The target was the chromosomal replication initiator protein DnaA from Actinomycetota, possibly a single domain of it, with this sequence: MELAEIKSRWNDVLDLLERENRVAWLAFFDARLVSLNESELKLSFIDAEKLSGAHNYAQVRKDSHRHALEAAIEEIFGVSIVIITE

The starting design was a minibinder of 93 residues: MEEFLMEFRKELFEAFKRAKVFKLKEIYVAGRNGAVIVIVFLNKASKKEIKSSEKIVKNVIKEMGLKIEIFEVGPDEEDSDVIVISARAKFIN

The two are predicted to dock like this:
């Protein structure tokens, strides 16, 4: 699976995530998809500060919220993807 | 839209301050597909404090010209002391 495939349906992933776990959606909605290598999807949050100011993103990007995103991706694409944050 | 979201967050913060809700941990306000998402974190809040905070959030949403579509309250994680109030709201047309 290529990065472009995930990008093409990223809004579907975010819609599902918002319905299932709105806090997890908050943690990841402003992510930029950087790369997909060996089922590891790398995300960047360079622009995330615009909406939350200088807040502590660690509070929102907990393992449980990351796992919720991974589950949403698996539901949409049928494959296991591990999220790596930059 | 960013200016509206920043003002919304400011109005929420001021409303909590006026109500003297001291368990407020953080407020996030974001936009998605024409809706506004509001998420409020509270530290170790009592049932009374949670109810007061729910009312504050609902009132500010209404004052900003929005209609609540979804409203949820619960712990951040299982057995967490942190309470999360989250809402999805749309503009009244």
């Amino acid at each position: 699976m290529e990065l472009a495939e995930i990008k093409s349906r990223w809004n579907d992933v975010l819609d599902l995530l918002e319905r299932e776990n709105r806090v997890a959606w908050l943690a990841f909605f402003d992510a930029r998809l950087v790369s997909l290598n060996e089922s590891e999807l790398k995300l960047s949050f360079i622009d995330a500060e615009k909406l939350s100011g200088a807040h502590n993103y660690a509070q929102v990007r907990k393992d449980s919220h990351r796992h919720a995103l991974e589950a949403a991706i698996e539901e949409i694409f049928g494959v296991s993807i591990v999220i790596i944050t930059e | 839209m960013e200016e509206f979201l920043m003002e919304f967050r400011k109005e929420l913060f001021e409303a909590f301050k006026r109500a003297k809700v001291f368990k407020l941990k953080e407020i996030y306000v974001a936009g998605r597909n024409g809706a506004v998402i509001v998420i409020v974190f509270l530290n170790k809040a009592s049932k009374k404090e949670i109810k007061s905070s729910e009312k504050i959030v609902k009132n500010v949403i209404k004052e900003m010209g929005l209609k609540i579509e979804i409203f949820e309250v619960g712990p951040d994680e299982e057995d967490s002391d942190v309470i999360v109030i989250s809402a999805r709201a749309k503009f009244i047309n």

The site centred on a helical stretch of DnaA where the charged Asp15, Glu18 and Arg22 lay beside the hydrophobic Leu14, Val23, Trp25 and Leu26. The binder covered it with β-strands. Its Tyr28, Ala30, Ile37, Ile39, Phe41 and Val84 supplied much of the packing, while its Arg32, Glu72 and Arg88 formed salt bridges. A binder loop carrying Asp76 and Glu77 reached toward target Lys62 and Ser64.

All structures and effects described here came from computation, and none was measured in an experiment. Each mutant was made from, and compared with, the best design so far, called the template. The starting design held that role first.

The first mutant combined p.Arg32Tyr and p.Ile39Lys, and predicted affinity fell sharply. In the template, Arg32 on the first strand had formed salt bridges with target Asp15 and Glu18, while Ile39 on the second had rested against target Arg22, Val23 and Leu26. The mutant could not be placed reliably on DnaA. Lost charge pairing and a lysine forced between hydrophobic groups and an arginine were both plausible causes.

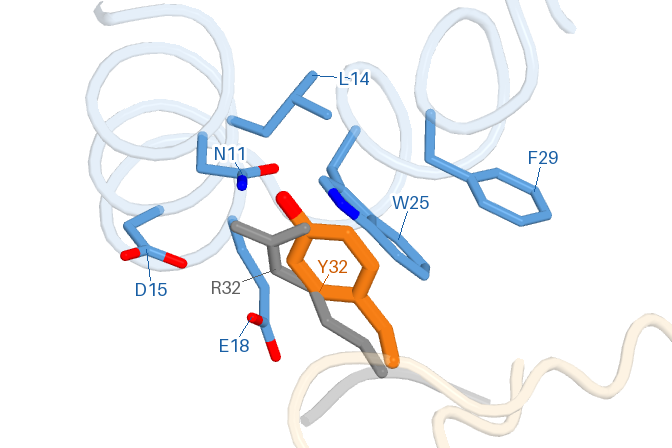
Close-up of p.Arg32Tyr laid onto the template's pose, with the old side chain in gray, the new one in orange and target residues, including Asp15, Glu18 and Trp25, in blue. These views use one predicted model apiece and draw its polar contacts as dashes; the discussion ignores those that don't recur across predictions.

Pairing p.Phe41Ser with p.Arg88His also brought a large fall in predicted affinity. Binder Phe41, on the second strand, had covered target Val23, and Arg88, on the fourth, had paired with target Glu18. No dependable model of the complex emerged. Serine offers little nonpolar surface, and histidine is shorter than arginine and mostly uncharged, so either substitution could have been responsible.

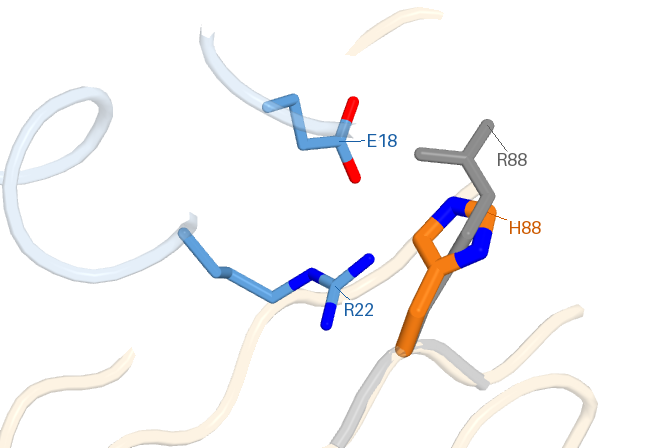
The p.Arg88His substitution laid onto the template's pose, beside target Glu18 and Arg22.

With p.Asn33Arg and p.Glu78Asn, both in binder loops, predicted affinity rose. Asn33 had only grazed target Asp15, whereas the longer, positive Arg33 formed a salt bridge with it. Glu78 had lacked a stable partner, but Asn78 lay against target Lys62 and hydrogen-bonded to Ser64 and His65. Next door, binder Glu77 gained hydrogen bonds to target Asn21 and His65. These additions apparently outweighed the loss of the loop's salt bridges to Lys62 and of binder Val84's contact with target Val23. Both substitutions entered the template, their separate contributions unknown.

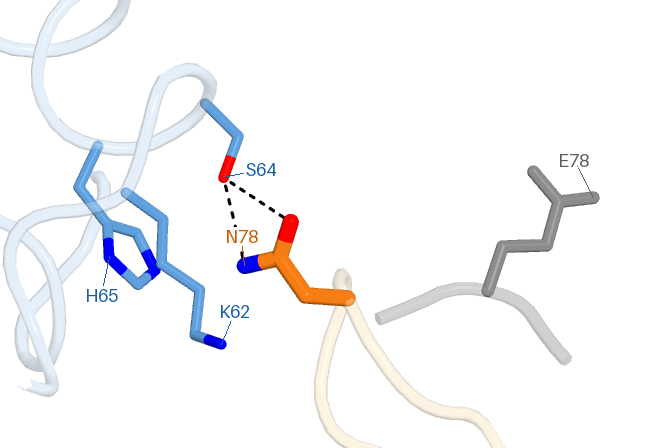
The p.Glu78Asn substitution with target Lys62, Ser64 and His65, the old binder laid onto the new pose.

Predicted affinity fell when p.Ala30Lys was made on the first strand. The alanine's methyl group had sat against target Trp25 and Phe29. Lysine kept those neighbours and added packing and a hydrogen bond with target Tyr57. The cost of fitting a long, charged side chain among aromatic rings probably exceeded what the new contacts returned, so alanine stayed.

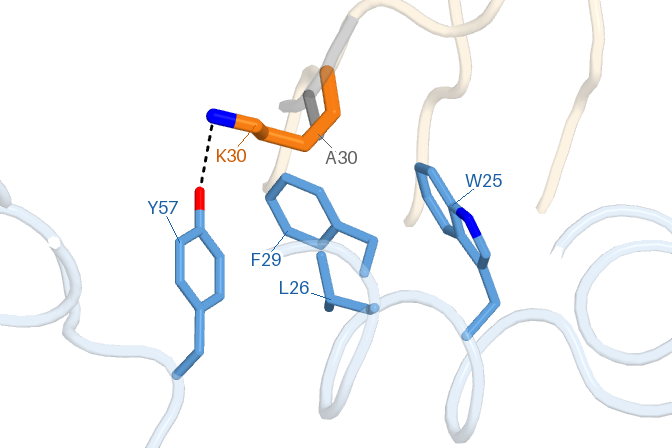
The p.Ala30Lys substitution among target Trp25, Leu26, Phe29 and Tyr57.

The single substitution p.Ser86Glu caused a steep fall in predicted affinity. In the template, Ser86 on the fourth strand had hydrogen-bonded to target Arg22. Glutamate might have seemed a natural partner for that arginine, yet the mutant had no convincing bound arrangement. The position may have had room only for a small side chain, whatever its charge.

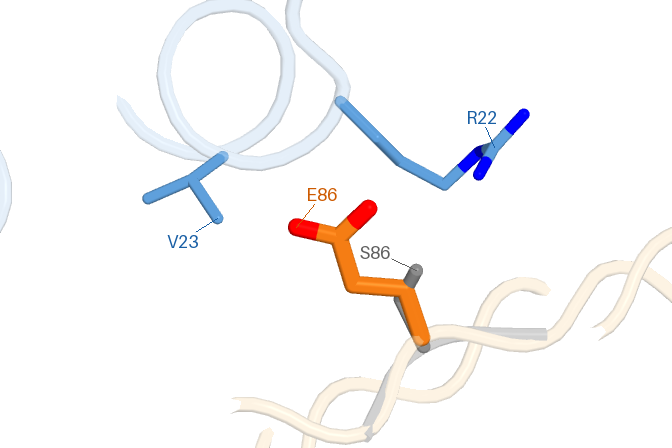
The p.Ser86Glu substitution superimposed on the template's pose, near target Arg22 and Val23.

For p.Ile39Thr, predicted affinity again fell a long way, and the binder's position on DnaA became uncertain. Threonine is branched like isoleucine and suits a strand, but it is smaller and carries a hydroxyl group. The result suggested that target Val23, Leu26 and the aliphatic stem of Arg22 needed the fuller nonpolar surface of Ile39. That reading also fitted the earlier mutant with lysine here.

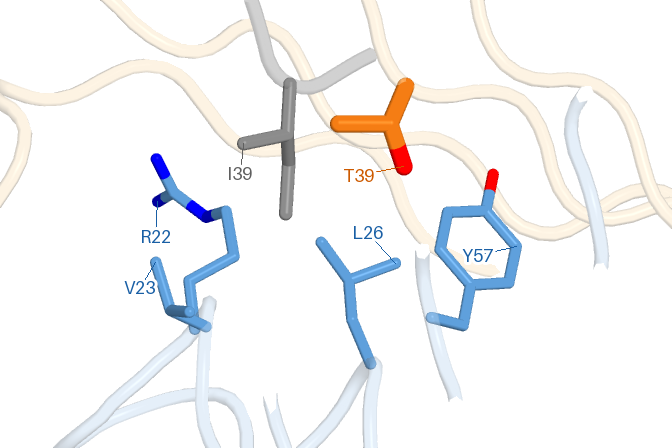
The p.Ile39Thr substitution with target Arg22, Val23, Leu26 and Tyr57.

On the first strand, p.Tyr28Leu led to a fall in predicted affinity. Tyrosine had contacted target Leu26, Tyr57 and Val60 and hydrogen-bonded to Gln59, whereas leucine simply leaned on Leu26 and Gln59. Binder Glu26 and the Val29 backbone gained hydrogen bonds to target Gln59 and Tyr57, respectively, while binder Asn78 lost its bond to target His65. The exchange seemingly did not make up for the broad ring and its polar tip, and Tyr28 was retained.

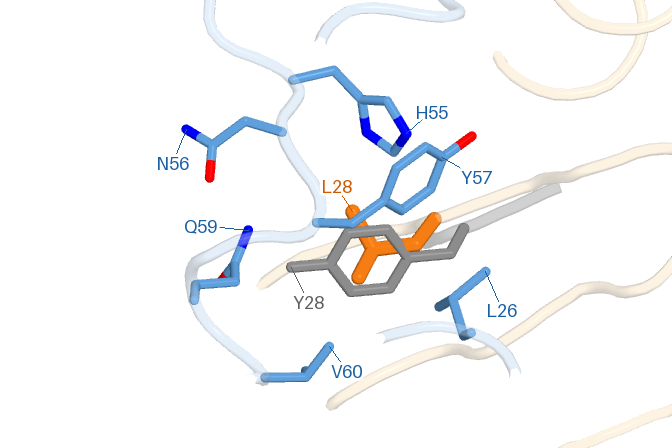
The p.Tyr28Leu substitution near target Leu26, Tyr57, Gln59 and Val60.

A mutant carrying p.Ile27Gln and p.Phe41Ser fell far below the template in predicted affinity. Binder Ile27, on the first strand, had only brushed target His55, and Phe41 was by then in marginal contact with target Val23. Such light contacts did not explain the result, and no trustworthy complex was available to inspect. Both mutants containing Ser41 had fared badly, which cast suspicion on it, although neither tested it alone.

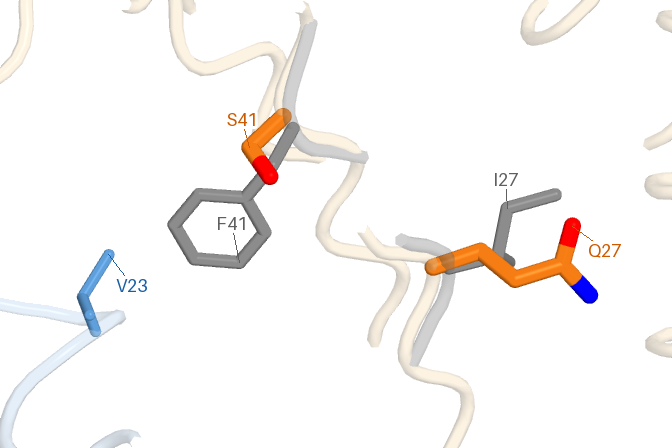
The mutant with p.Ile27Gln and p.Phe41Ser laid onto the template's pose, with target Val23.

Predicted affinity rose with the combination of p.Arg32Trp and p.Gly74Lys. Binder Arg32 had made a salt bridge with target Asp15 and a hydrogen bond to the Asn11 backbone while lying across Leu14 and Trp25. Tryptophan kept the packing and hydrogen-bonded to Asp15. Its large ring with an NH donor plausibly suited this boundary between nonpolar and acidic surface. On the third strand, Lys74 just reached target Glu20, where glycine had made no lasting contact, and binder Phe41 settled back against target Val23. The pair was carried forward, though neither could be credited alone.

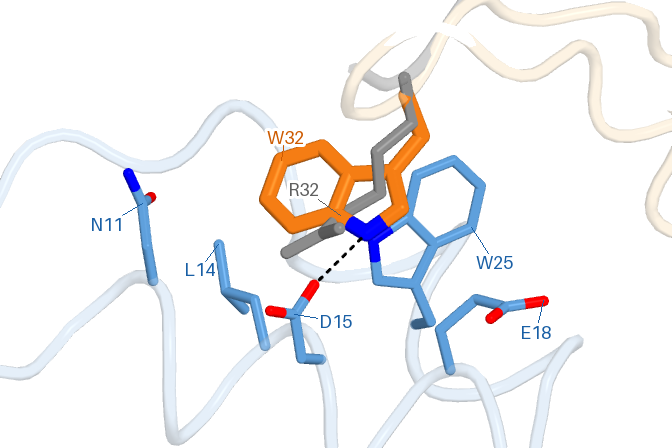
The p.Arg32Trp substitution with target Asn11, Leu14, Asp15, Glu18 and Trp25.

Introducing p.Arg9Glu and p.Val29Ile left predicted affinity essentially unchanged. In the binder's first helix, Glu9 hydrogen-bonded to target His55, which arginine had scarcely touched. Position 29, on the first strand, skimmed target Tyr57 with either side chain, and binder Tyr28 lost its packing against target Val60. Small gains and losses may have cancelled, and the template was kept.

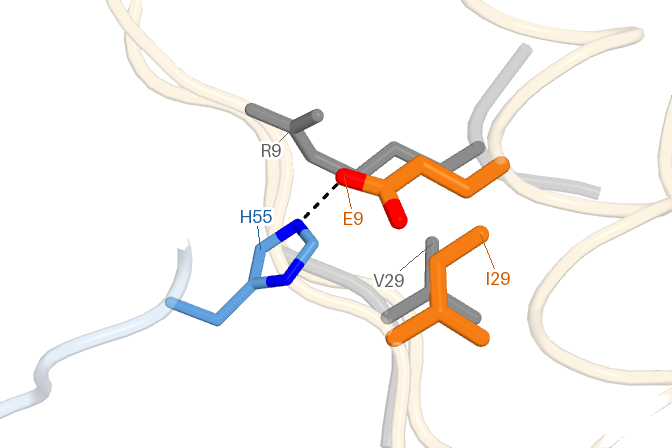
The mutant with p.Arg9Glu and p.Val29Ile, shown with target His55.

The third-strand substitution p.Ile70Asp produced a rise in predicted affinity. Isoleucine had made only glancing contact with target Arg22, but aspartate formed a salt bridge with it. Binder Arg88 also gained packing against target Glu18. Because the substitution was made alone, the improvement belonged to it, most likely because an underused hydrophobic group had become a complementary charge. Asp70 joined the template.

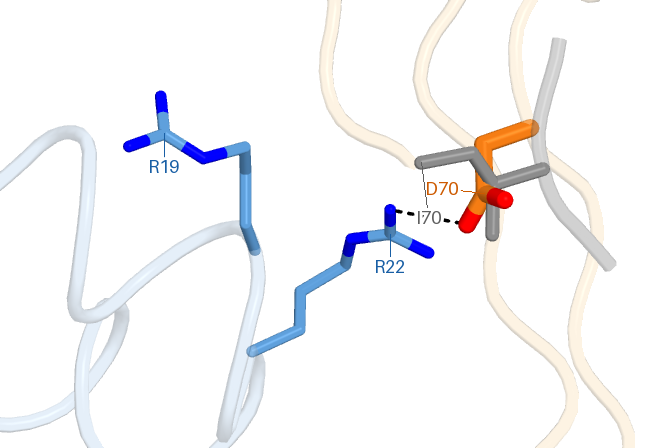
The p.Ile70Asp substitution beside target Arg19 and Arg22.

When p.Lys25Leu was combined with p.Arg33Asp, predicted affinity fell. Binder position 25, on the first strand, had no persistent contact with DnaA before or after. Arg33 had been hydrogen-bonding to the backbone of target Asn11, and aspartate instead put a negative charge near target Asp15. Repulsion there was the likelier explanation, and a new hydrogen bond from binder Arg9 to target His55 did not rescue the mutant.

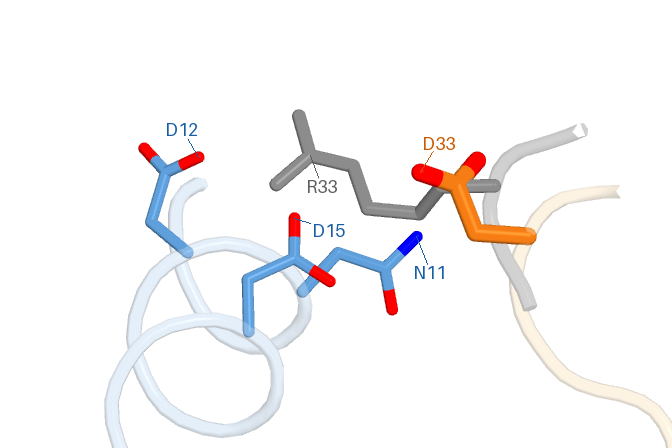
The p.Arg33Asp substitution near target Asn11, Asp12 and Asp15.

The substitutions p.Lys25Gly and p.Glu77Arg together gave a fall in predicted affinity. Binder Glu77 had hydrogen-bonded to target Asn21 and Ser64 and rested on His65. Arginine instead bonded to the backbone of target Glu20 and lay against Asn21, which may have anchored the loop less well. Position 25 still made no regular contact, although a flexible glycine could also have unsettled its strand.

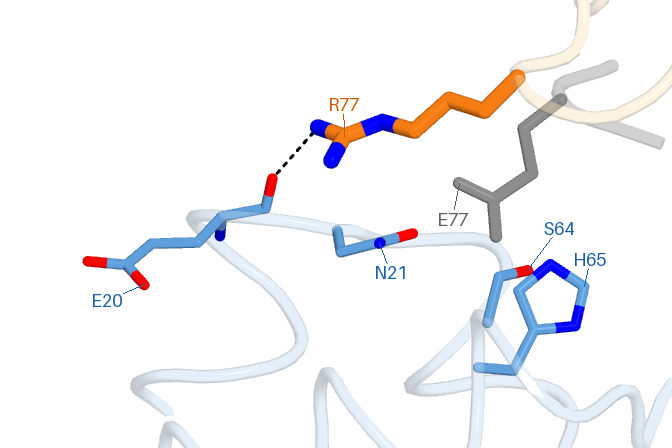
The p.Glu77Arg substitution with target Glu20, Asn21, Ser64 and His65.

Predicted affinity held about level with p.Asp79Gln. Neither side chain at this binder loop position engaged DnaA consistently, so removing the charge presumably had little to disturb or improve. The substitution was not adopted.

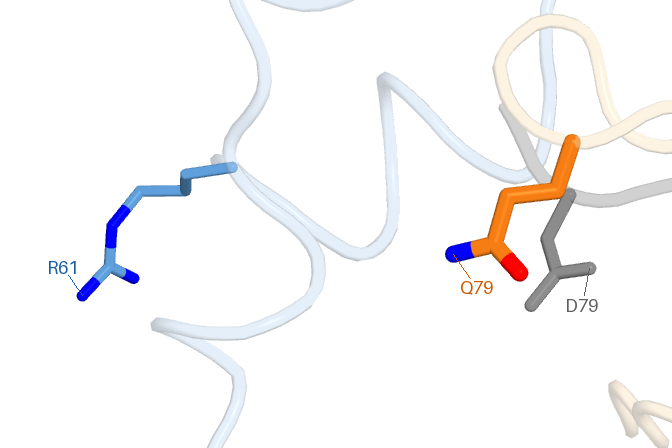
The p.Asp79Gln substitution, shown with target Arg61.

In the same loop, p.Glu77His and p.Asn78Ser were made together, and predicted affinity fell. His77 kept only a faint contact with target Asn21 in place of glutamate's hydrogen bonds. Asn78 had bonded to target Ser64, whereas Ser78 bonded to and lay against target Lys62. Neither position now held Ser64, a plausible reason for the decline.

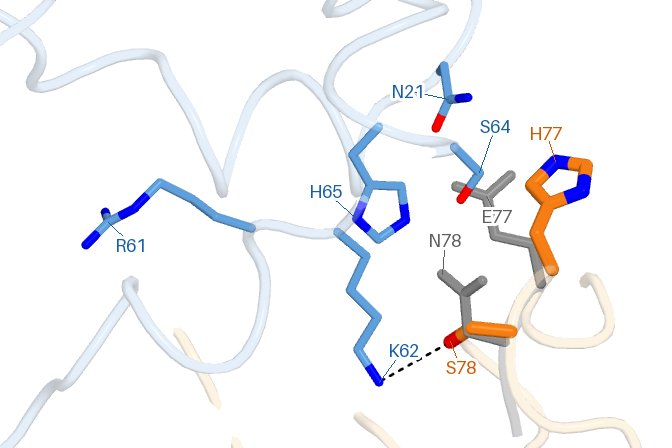
The p.Glu77His and p.Asn78Ser substitutions near target Asn21, Lys62, Ser64 and His65.

Combining p.Asp70Gly with p.Arg88Gln made predicted affinity fall heavily. Gly70 could not keep the salt bridge to target Arg22, and Gln88 gave up the one to target Glu18, retaining just a light touch on Arg22. Binder Trp32 also lost packing against target Asn11 and Asp15, and Arg33 lost its bond to the Asn11 backbone. Binder Arg9 and Tyr28 gained contacts with target His55, and the positive charge of Arg88 no longer sat close to Arg22, but the charge pairs and their neighbouring contacts appeared to matter much more.

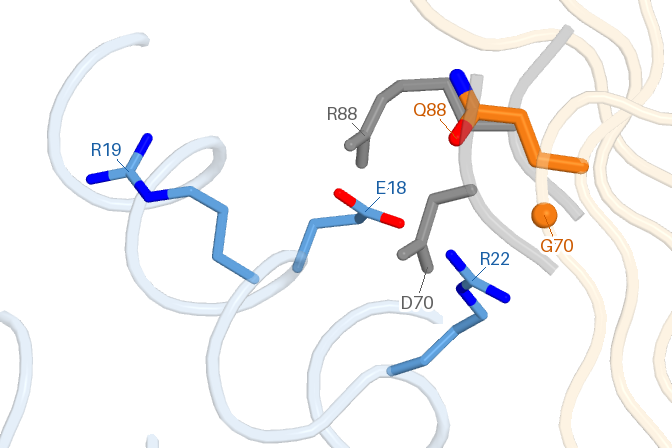
The p.Asp70Gly and p.Arg88Gln substitutions with target Glu18, Arg19 and Arg22.

A mutant bearing p.Asp76Arg and p.Glu77Thr showed a fall in predicted affinity. In the template, Asp76 had no fixed partner, and arginine there brought a positive charge close to target Lys62. The shorter Thr77 lost glutamate's contacts with target Asn21, Ser64 and His65, and binder Asn78 also let go of Ser64. Although binder Val84 regained contact with target Val23, repulsion and a loosened loop probably dominated.

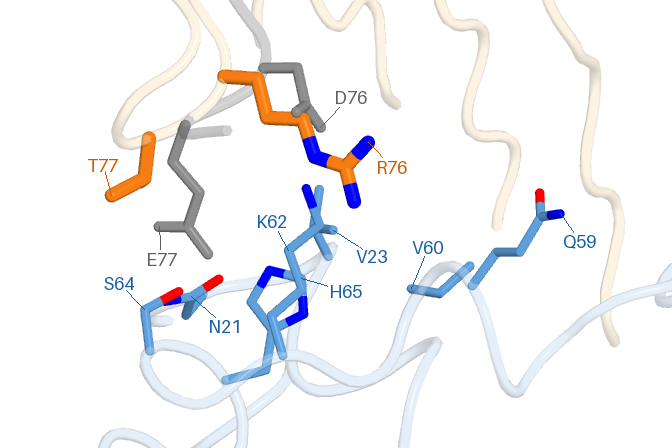
The p.Asp76Arg and p.Glu77Thr substitutions with target residues including Asn21, Lys62, Ser64 and His65.

The best design overall carried p.Arg32Trp, p.Asn33Arg, p.Ile70Asp, p.Gly74Lys and p.Glu78Asn. Its predicted affinity had risen far above that of the starting design, and its interface was modelled with confidence. Its sequence was: MEEFLMEFRKELFEAFKRAKVFKLKEIYVAGWRGAVIVIVFLNKASKKEIKSSEKIVKNVIKEMGLKIEDFEVKPDENDSDVIVISARAKFIN

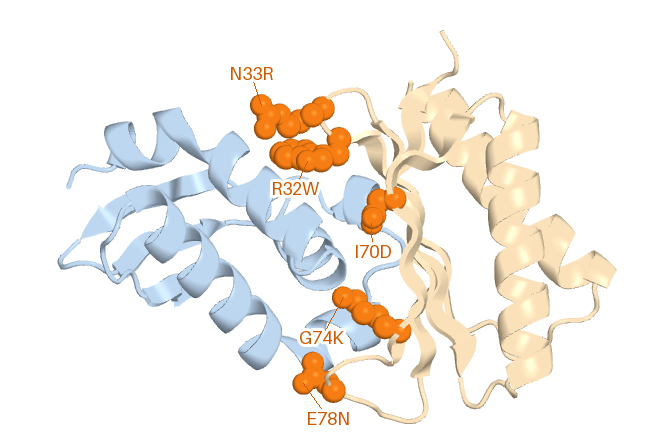
The whole final complex, with DnaA in pale blue, the binder in pale orange and the side chains that differ from the start as orange spheres.

Taken together, the predictions favored a binder whose strands presented a hydrophobic face of well-matched side chains. Tyr28 offered an aromatic ring to target Leu26 and Ala54, and a small Ala30 fitted against target Phe29. Binder Ile37, Ile39 and Phe41 covered the target surface around Arg22, Val23, Trp25 and Leu26. Binder Trp32 spread across target Asn11, Leu14, Asp15, Glu18 and Trp25, although its benefit was seen only together with Lys74.

Around that face, the predictions favored complementary charges and hydrogen bonds. Target Arg22 was best met by acidic binder residues at 70 and 72 and a small hydroxyl side chain at 86. The acidic patch around target Asp15 and Glu18 suited binder arginines at 33 and 88. In the binder loop, Glu77 and Asn78 together held target Asn21, Ser64 and His65, and every mutant that replaced Glu77 lost predicted affinity, though each had another substitution too.

The clearest things to avoid in the binder, each tested alone, were leucine at 28, lysine at 30, the more polar threonine at 39 and glutamate at 86. Paired substitutions also argued against serine at 41, against removing the charges at 70 and 88, and against placing like charges beside target Asp15 or Lys62. Added contacts with target His55, Tyr57 or Gln59 were not enough to raise predicted affinity in the mutants that gained them.